# Design review: an antibody Fv against a Morganellaceae HTH protein

A phenylalanine, the only aromatic residue of the site, sat among the mostly helical residues that this antibody Fv faced. The target was an HTH cro/C1-type domain-containing protein from Morganellaceae.

Target sequence: MQLSGIYGCSTKPEHVHRHAIPNVKLIRKNFGMKQSEFAEMVGVSIRLVQSWEQNQRIPSGVALKMLFLIEKNPNIVDTLRSI

Starting Fv: VH: DVQLQESGPSLVKPSQTLSLTCSVTGDSETIGVMSWIRKFPGNRLEYMGYVYYVNNTYYNPSLKSRISITRDTSKNQYYLDLNSVTTEDTATYYCANMFMDYWGQGTLVTVSA VL: DIVLTQSPATLSVTPGNSVSLSCRASQSISNLLHWYQQKSHESPRLLIKYASRLASGIPSRFSGSGSGTDFTLSINSVETEDFGMYFCQQPSSQPKTFGGGTKLEIK

Predicted structure:
């Protein structure tokens, strides 16, 4: 099952963030990328991607927003890979 | 090594629904976004849309509400439905991954009375 | 929609000579332009991505250049296997669009 970050109107506003943790491994695999390629696209270290996928760290800050954008609008991946 | 294969009828009558299947074999886990593209007689290519996550689709406005792209992850299959076809929908139909570096071999669909 | 205009429509060349194919976008698309080859009865084959990056497995006689609205595909020393259709494609905005194609044929 693919996980998405936000489940929309099924939760109260103050609880939306509990369900908004992207499944990084699923997103990466949906684009057929190795961890190194995904790290380069997102602009983070491969070690950080590995830690997210092993549930050792939770994505936060700018990286979390980027992961939401990728999950919501896969078209930005073409642009991200161009940079 | 991923392989994509389109299947479905080669002949469809006007006003009917064109239904095609894209089957994924090999490393199917590396395909999570599937696009459909068609090539008209005369070599014009048209991007039709994609399906990504359940309820995350894009459809070319040129197809209006005639198009539906869906997927069945348990079967590694992706589907194209195009309603109310006319002879202008005669084309070779391709499925391709997000980056369009893997393409199926294409299937010619003729719309004729 | 972003319109991609390819020229010439047909280009005749003797094997061994070099050619350039043009693609012009109706608005700036930065470096977001891909080049495809399609031979008769085959699916499209990605040659160049992001204007200038050679795709995996593509011979180095193919190269791409350009940015913004004007893009060029160059084939140095055309080989007989290179004859066929060439399309540019933009992934910059939806709908993704293709150029009308250039047919490369033997002179």
């Amino acid at each position: 099952m693919q996980l998405s970050g936000i489940y929309g109107c099924s939760t109260k506003p103050e609880h939306v963030h509990r369900h908004a943790i992207p499944n990084v491994k699923l997103i990466r695999k949906n684009f057929g990328m190795k961890q190194s390629e995904f790290a380069e696209m997102v602009g983070v270290s491969i070690r950080l991607v590995q830690s997210w996928e092993q549930n050792q760290r939770i994505p936060s800050g700018v990286a979390l927003k980027m992961l939401f954008l990728i999950e919501k609008n896969p078209n930005i991946v073409d642009t991200l890979r161009s940079i | 090594d991923v392989q994509l294969q389109e299947s479905g009828p080669s002949l469809v009558k006007p006003s009917q629904t064109l239904s095609l299947t894209c089957s994924v074999t090999g490393d199917s886990e590396t395909i999570g976004v599937m696009s459909w593209i068609r090539k008209f007689p005369g070599n014009r290519l048209e991007y039709m849309g994609y399906v990504y996550y359940v309820n995350n689709t894009y459809y070319n406005p040129s197809l209006k509400s005639r198009i539906s792209i869906t997927r069945d992850t348990s079967k590694n299959q992706y589907y194209l439905d195009l309603n109310s076809v006319t002879t202008e929908d005669t084309a070779t139909y391709y499925c391709a991954n997000m980056f369009m570096d893997y393409w199926g071999q294409g299937t010619l669909v003729t719309v004729s009375a | 929609d972003i319109v991609l205009t390819q020229s010439p429509a047909t280009l005749s060349v003797t094997p061994g000579n070099s050619v350039s194919l043009s693609c012009r976008a109706s608005q700036s698309i930065s470096n977001l332009l891909h080049w495809y080859q399609q031979k008769s009865h085959e699916s499209p084959r990605l040659l160049i991505k992001y204007a200038s990056r050679l795709a995996s497995g593509i011979p180095s006689r193919f190269s791409g250049s350009g940015s913004g609205t004007d893009f060029t595909l160059s084939i140095n020393s055309v080989e007989t296997e290179d004859f066929g259709m060439y399309f540019c494609q933009q992934p910059s905005s939806q709908p993704k669009t293709f150029g009308g194609g250039t047919k490369l044929e033997i002179k």

All structures, and every verdict on whether an edit strengthened, weakened or maintained binding, were computed rather than measured. Numbering is sequential along each chain and follows no antibody scheme. Each variant was built on and compared with the baseline, the best design up to that point.

## 1. Heavy-chain M98Y + F99E

The sequence containing heavy-chain M98Y + F99E was predicted to bind more loosely. In CDR-H3, F99 had rested against target F31, M33, V77 and R81. Glutamate traded that packing for a salt bridge to R81 and brought its negative charge close to target D78. The tyrosine kept methionine's contacts and added hydrogen bonds to target N75, D78 and the P74 backbone, apparently too little to compensate.

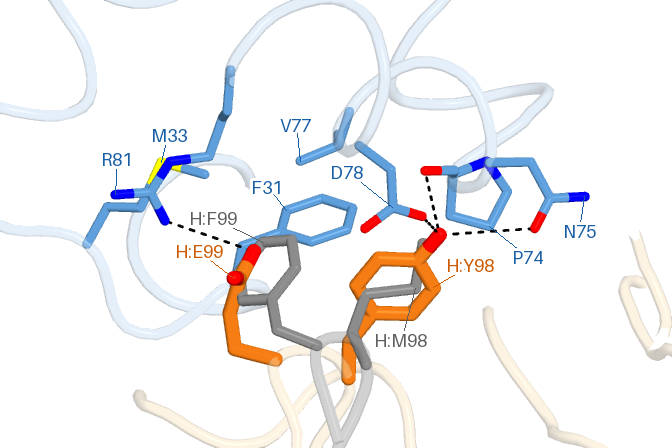
Heavy-chain M98Y + F99E, with old side chains gray, new ones orange and target residues, including F31, D78 and R81, blue. Throughout, dashed lines are the polar contacts of just the one model drawn; a bond that most other predictions lack is treated as absent in the text.

## 2. Heavy-chain F99Q + light-chain N31A

Heavy-chain F99Q + light-chain N31A pushed predicted binding downward. Glutamine still reached target F31 and M33 and hydrogen-bonded to the F31 backbone, but let go of V77 and R81. In CDR-L1, alanine gave up asparagine's hydrogen bond to the target S82 backbone. Either loss could have been responsible.

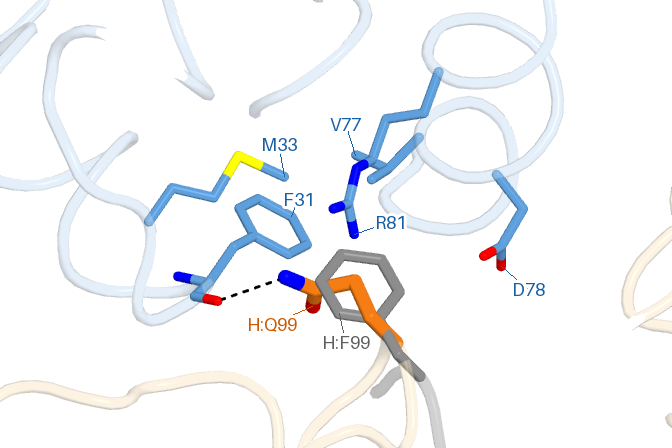
Heavy-chain F99Q beside target F31, M33, V77 and R81.

## 3. Heavy-chain T30E + light-chain L32N

Under heavy-chain T30E + light-chain L32N, modelled binding was worse. The CDR-H1 threonine had lain against target G32, whereas glutamate only grazed L26 and N30. The CDR-L1 leucine had leaned on target S82, whereas asparagine hardly reached S82 or D78. Both edits gave up packing without a new bond, which probably explained the decline.

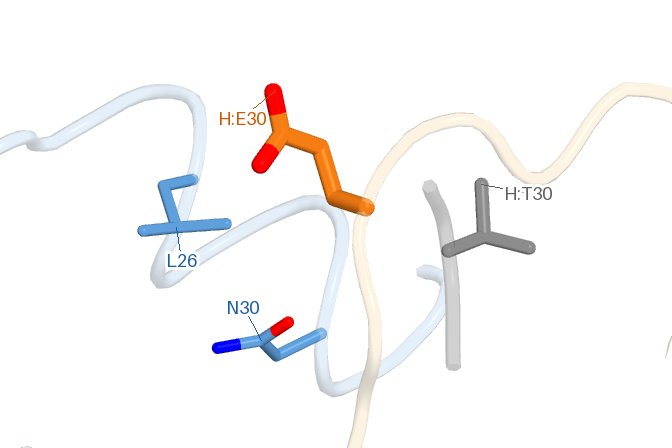
Heavy-chain T30E near target L26 and N30, with the old binder overlaid on the new pose.

## 4. Heavy-chain F99E

The sequence containing heavy-chain F99E alone was predicted to bind far more loosely. Glutamate formed a salt bridge with target R81 but abandoned F31, M33 and V77, suggesting that covering this hydrophobic patch mattered more than pairing a charge at its edge. The milder decline in variant 1 implied that heavy-chain M98Y had offset some of the damage.

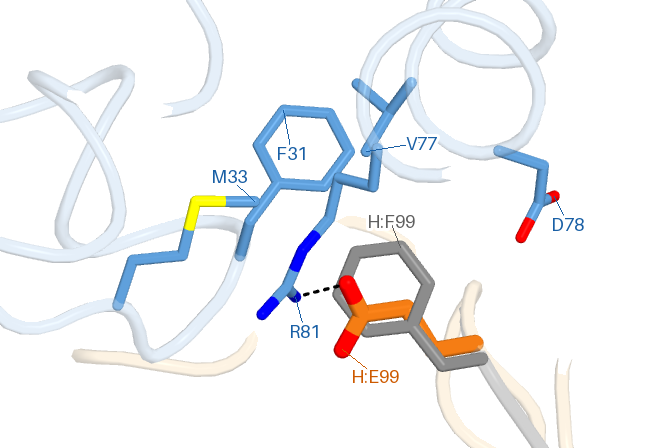
Heavy-chain F99E among target F31, M33, V77, D78 and R81.

## 5. Light-chain Y50N

Light-chain Y50N drove computed binding down. This CDR-L2 tyrosine had lain along target R81 and S82 and hydrogen-bonded to the D78 backbone, while the shorter asparagine retained only S82. Nearby, light-chain R53 lost its hydrogen bonds to the target backbone at R81 and S82, so the ring may also have steadied its neighbour.

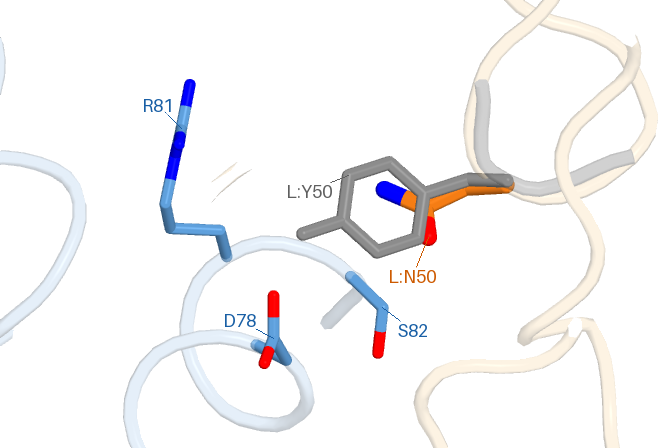
Light-chain Y50N with target D78, R81 and S82.

## 6. Heavy-chain M98F

Under heavy-chain M98F, predicted binding was better, and this variant became the baseline. Phenylalanine met the same target residues as methionine, F31 and P74, but a rigid aromatic ring plausibly fitted their rings more snugly. Heavy-chain F99 and light-chain L32 gained contact with target D78, and light-chain Y50 moved its hydrogen bond from that residue's backbone to its side chain. The bond from heavy-chain N56 to the target E71 backbone disappeared, as it had in every earlier variant, so its loss did not distinguish the outcomes.

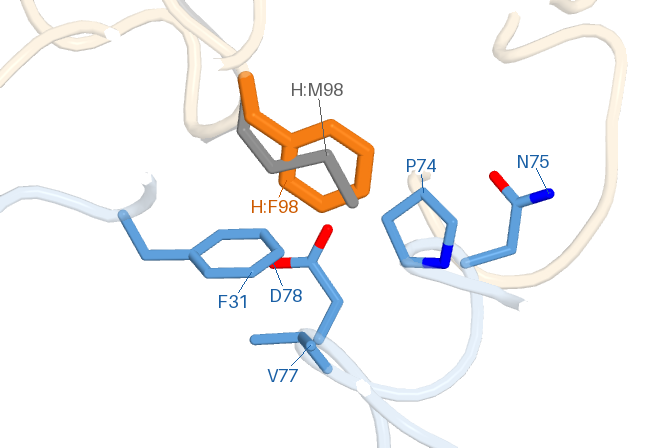
Heavy-chain M98F beside target F31, P74 and D78.

## 7. Heavy-chain T30K + Y52E

The sequence containing heavy-chain T30K + Y52E was predicted to bind more tightly, and both edits were carried forward. Lysine, like threonine in the baseline, only brushed the target. In CDR-H2, tyrosine had spread across target N30, F31, E71 and P74 and bonded to the I70 backbone. Glutamate instead concentrated on N30, whose amide can donate a hydrogen bond to a carboxylate.

The backbone hydrogen bond with target N30 also passed from heavy-chain G32 to V33, and heavy-chain Y53 settled against target L26. This rearrangement may have produced the gain, although neither edit was tested alone.

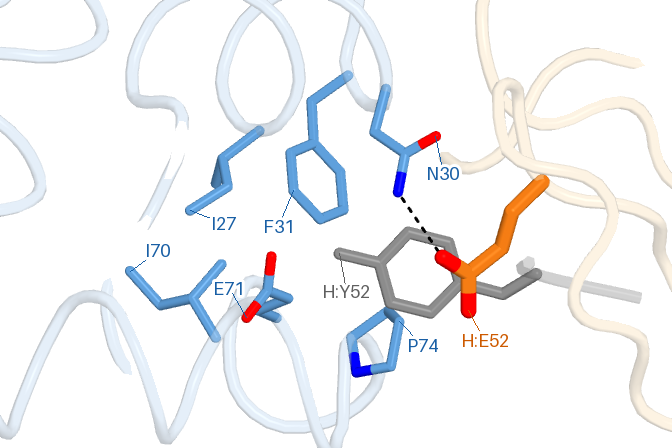
Heavy-chain Y52E with target N30, F31, E71 and P74.

## 8. Heavy-chain V33I + Y53L + N56R

Heavy-chain V33I + Y53L + N56R pushed predicted binding upward and set a new baseline. In CDR-H1, isoleucine preserved valine's hold on target N30, and its extra carbon extended the packing to F31 and P74. In CDR-H2, leucine kept tyrosine's contact with target L26 and its backbone's bond to N30, while also nestling against K29 and N30. Arginine reached the target E71 backbone, where asparagine no longer held. Each edit added something plausible, so the credit stayed with the group.

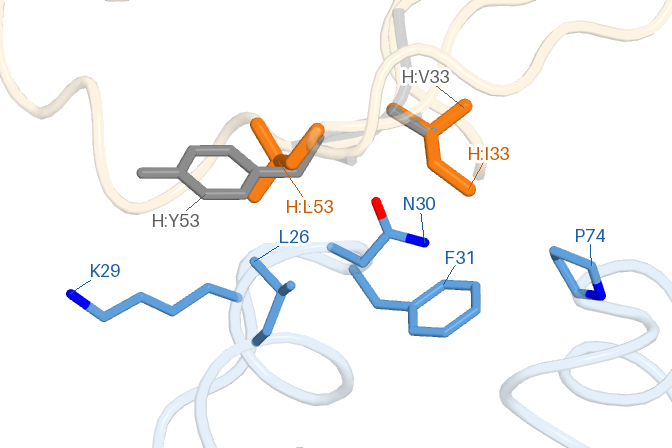
Heavy-chain V33I + Y53L with target L26, K29, N30, F31 and P74.

## 9. Heavy-chain G32H + I33A + light-chain R53L

Under heavy-chain G32H + I33A + light-chain R53L, modelled binding was far worse. Histidine pressed against target K29 and N30, which the CDR-H1 glycine had only skimmed. Alanine kept the backbone bond to N30 but fell short of F31 and P74. In CDR-L2, leucine lost arginine's hydrogen bonds to the target R81 and S82 backbone. These losses in separate regions probably outweighed any added packing.

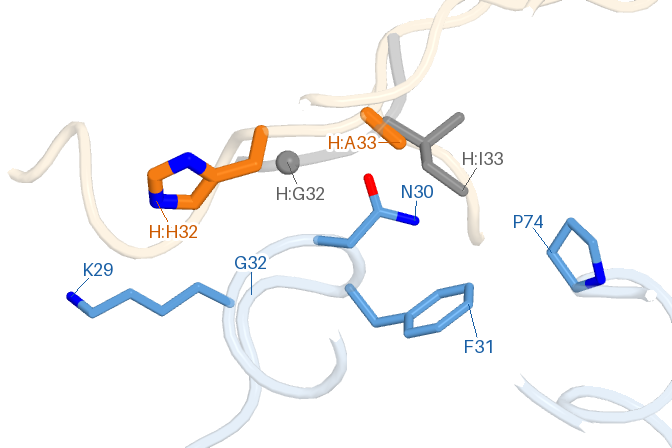
Heavy-chain G32H + I33A near target K29, N30, F31 and P74.

## 10. Heavy-chain I31V + G32D + light-chain R53T

The sequence containing heavy-chain I31V + G32D + light-chain R53T was predicted to bind far more loosely. Valine lost isoleucine's faint contacts, aspartate lodged against target K29 and N30, and threonine dropped arginine's bonds to the target backbone. Light-chain N31 also released target S82. Like variant 9, this one replaced both heavy-chain G32 and light-chain R53, so the cost could have come from losing glycine's backbone freedom, arginine's bonds or both.

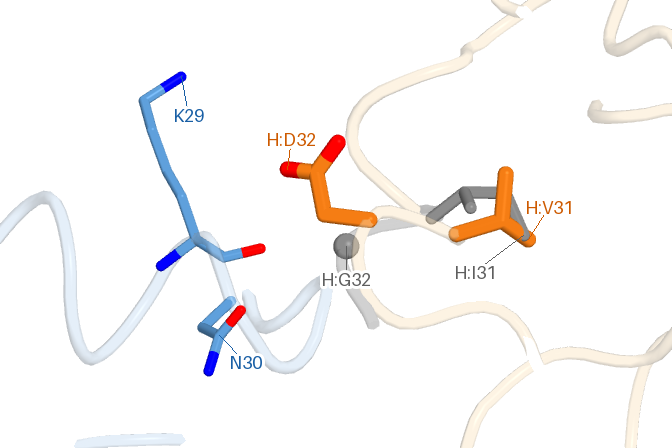
Heavy-chain I31V + G32D beside target K29 and N30.

## 11. Heavy-chain E52D + light-chain L32N + P91E

Heavy-chain E52D + light-chain L32N + P91E moved computed binding downward. Aspartate, a carbon shorter than glutamate, still touched target N30 but lost the hydrogen bond. Asparagine loosened leucine's contact with target D78, and in CDR-L3 glutamate placed a like charge against D78 where proline had rested. Light-chain Y50 lost its bond to D78, and heavy-chain R56 its bond to E71. Repulsion and missing hydrogen bonds were both plausible causes.

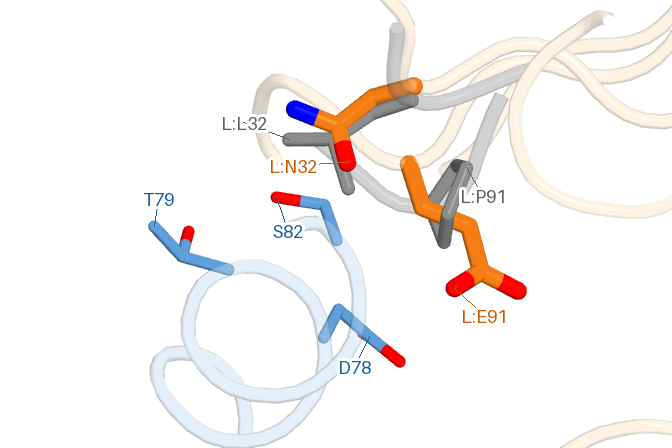
Light-chain L32N + P91E with target D78, T79 and S82.

## 12. Heavy-chain E29I

Under heavy-chain E29I, predicted binding was essentially unaffected, and the baseline stood. The CDR-H1 glutamate's salt bridge to target K29 gave way to a glancing contact with target G32. The bridge therefore seemed to contribute little, as is common when water competes for charged groups.

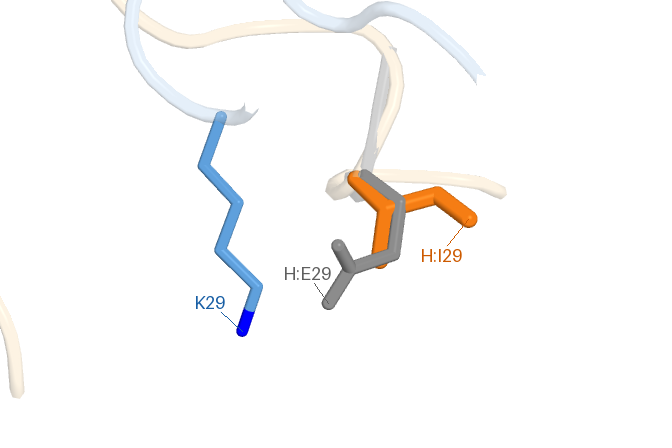
Heavy-chain E29I near target K29.

## 13. Heavy-chain K30D + light-chain K49I

The sequence containing heavy-chain K30D + light-chain K49I was predicted to bind about as tightly as the baseline and was not adopted. Aspartate stayed at the fringe of the interface, as lysine had. The framework isoleucine removed a positive charge near target R81, while heavy-chain E29 lost its bridge to target K29. These effects may have been small or may have cancelled.

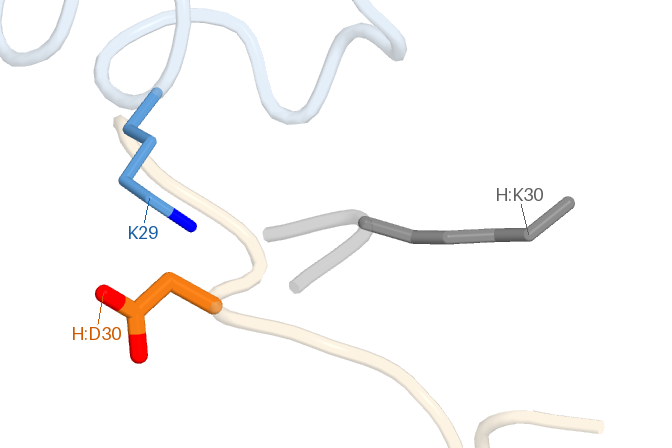
Heavy-chain K30D near target K29, with the old binder overlaid on the new pose.

## 14. Heavy-chain Y50T + F98L + F99L

Heavy-chain Y50T + F98L + F99L sent predicted binding sharply downward. In CDR-H2, threonine lost only tyrosine's marginal contacts with target P74 and N75. In CDR-H3, L98 held target F31 but not P74, and L99 kept only R81, leaving F31, M33, V77 and D78. Hydrophobicity alone apparently could not replace the reach and flat faces of the rings, though no edit was isolated.

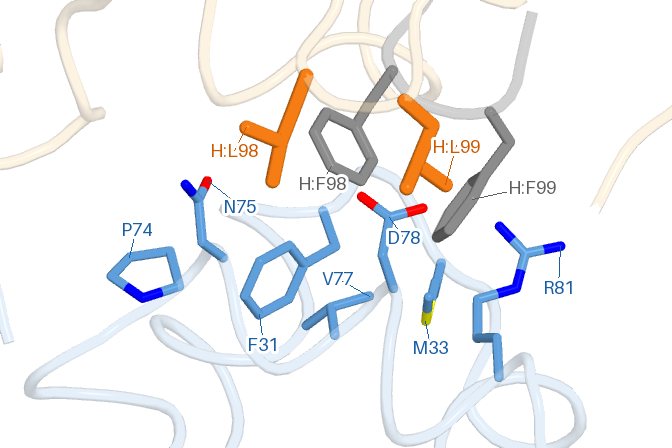
Heavy-chain F98L + F99L among target F31, M33, P74, V77 and R81.

## 15. Heavy-chain V54T + N55G + light-chain P95N

Under heavy-chain V54T + N55G + light-chain P95N, modelled binding was about the same, and the edits were not kept. In CDR-H2, threonine met target L26 as the similarly shaped valine had. The other edited positions made no lasting target contact before or after. Light-chain Q94 lost its hydrogen bond to target N75 with no evident net cost.

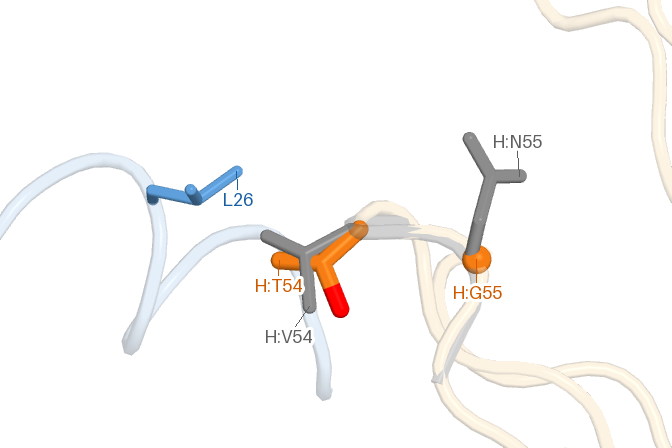
Heavy-chain V54T + N55G beside target L26.

## The final design and what the target wants

The best design was variant 8, carrying heavy-chain T30K + V33I + Y52E + Y53L + N56R + M98F with an unchanged light chain. Its interface was confidently modelled, and its predicted binding was far better than that of the starting Fv.

Final Fv: VH: DVQLQESGPSLVKPSQTLSLTCSVTGDSEKIGIMSWIRKFPGNRLEYMGYVELVNRTYYNPSLKSRISITRDTSKNQYYLDLNSVTTEDTATYYCANFFMDYWGQGTLVTVSA VL: DIVLTQSPATLSVTPGNSVSLSCRASQSISNLLHWYQQKSHESPRLLIKYASRLASGIPSRFSGSGSGTDFTLSINSVETEDFGMYFCQQPSSQPKTFGGGTKLEIK

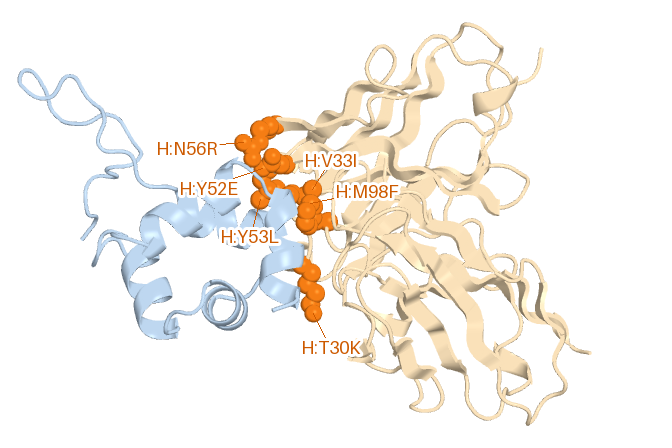
The whole final complex, with the target pale blue, the binder pale orange and side chains that differ from the start as orange spheres.

The predictions favored aromatic rings at heavy-chain 98 and 99, covering target F31, M33, P74 and V77. Around target N30, they favored a combination of heavy-chain side chains: branched hydrophobic ones at 33 and 53, and a hydrogen-bond acceptor with glutamate's reach at 52, accompanied by arginine at 56 reaching the target E71 backbone. Along target D78 to S82, they favored light-chain tyrosine at 50 and, on evidence from combined edits only, leucine at 32 and arginine at 53.

Heavy-chain 29, 54 and 55 and light-chain 49 and 95 tolerated the substitutions tried. The predictions argued against polar or smaller residues at heavy-chain 99 and, less certainly, against replacing heavy-chain G32 or placing an acid beside target D78. Above all, they favored keeping the hydrophobic patch around target F31 covered over gaining a salt bridge at its rim.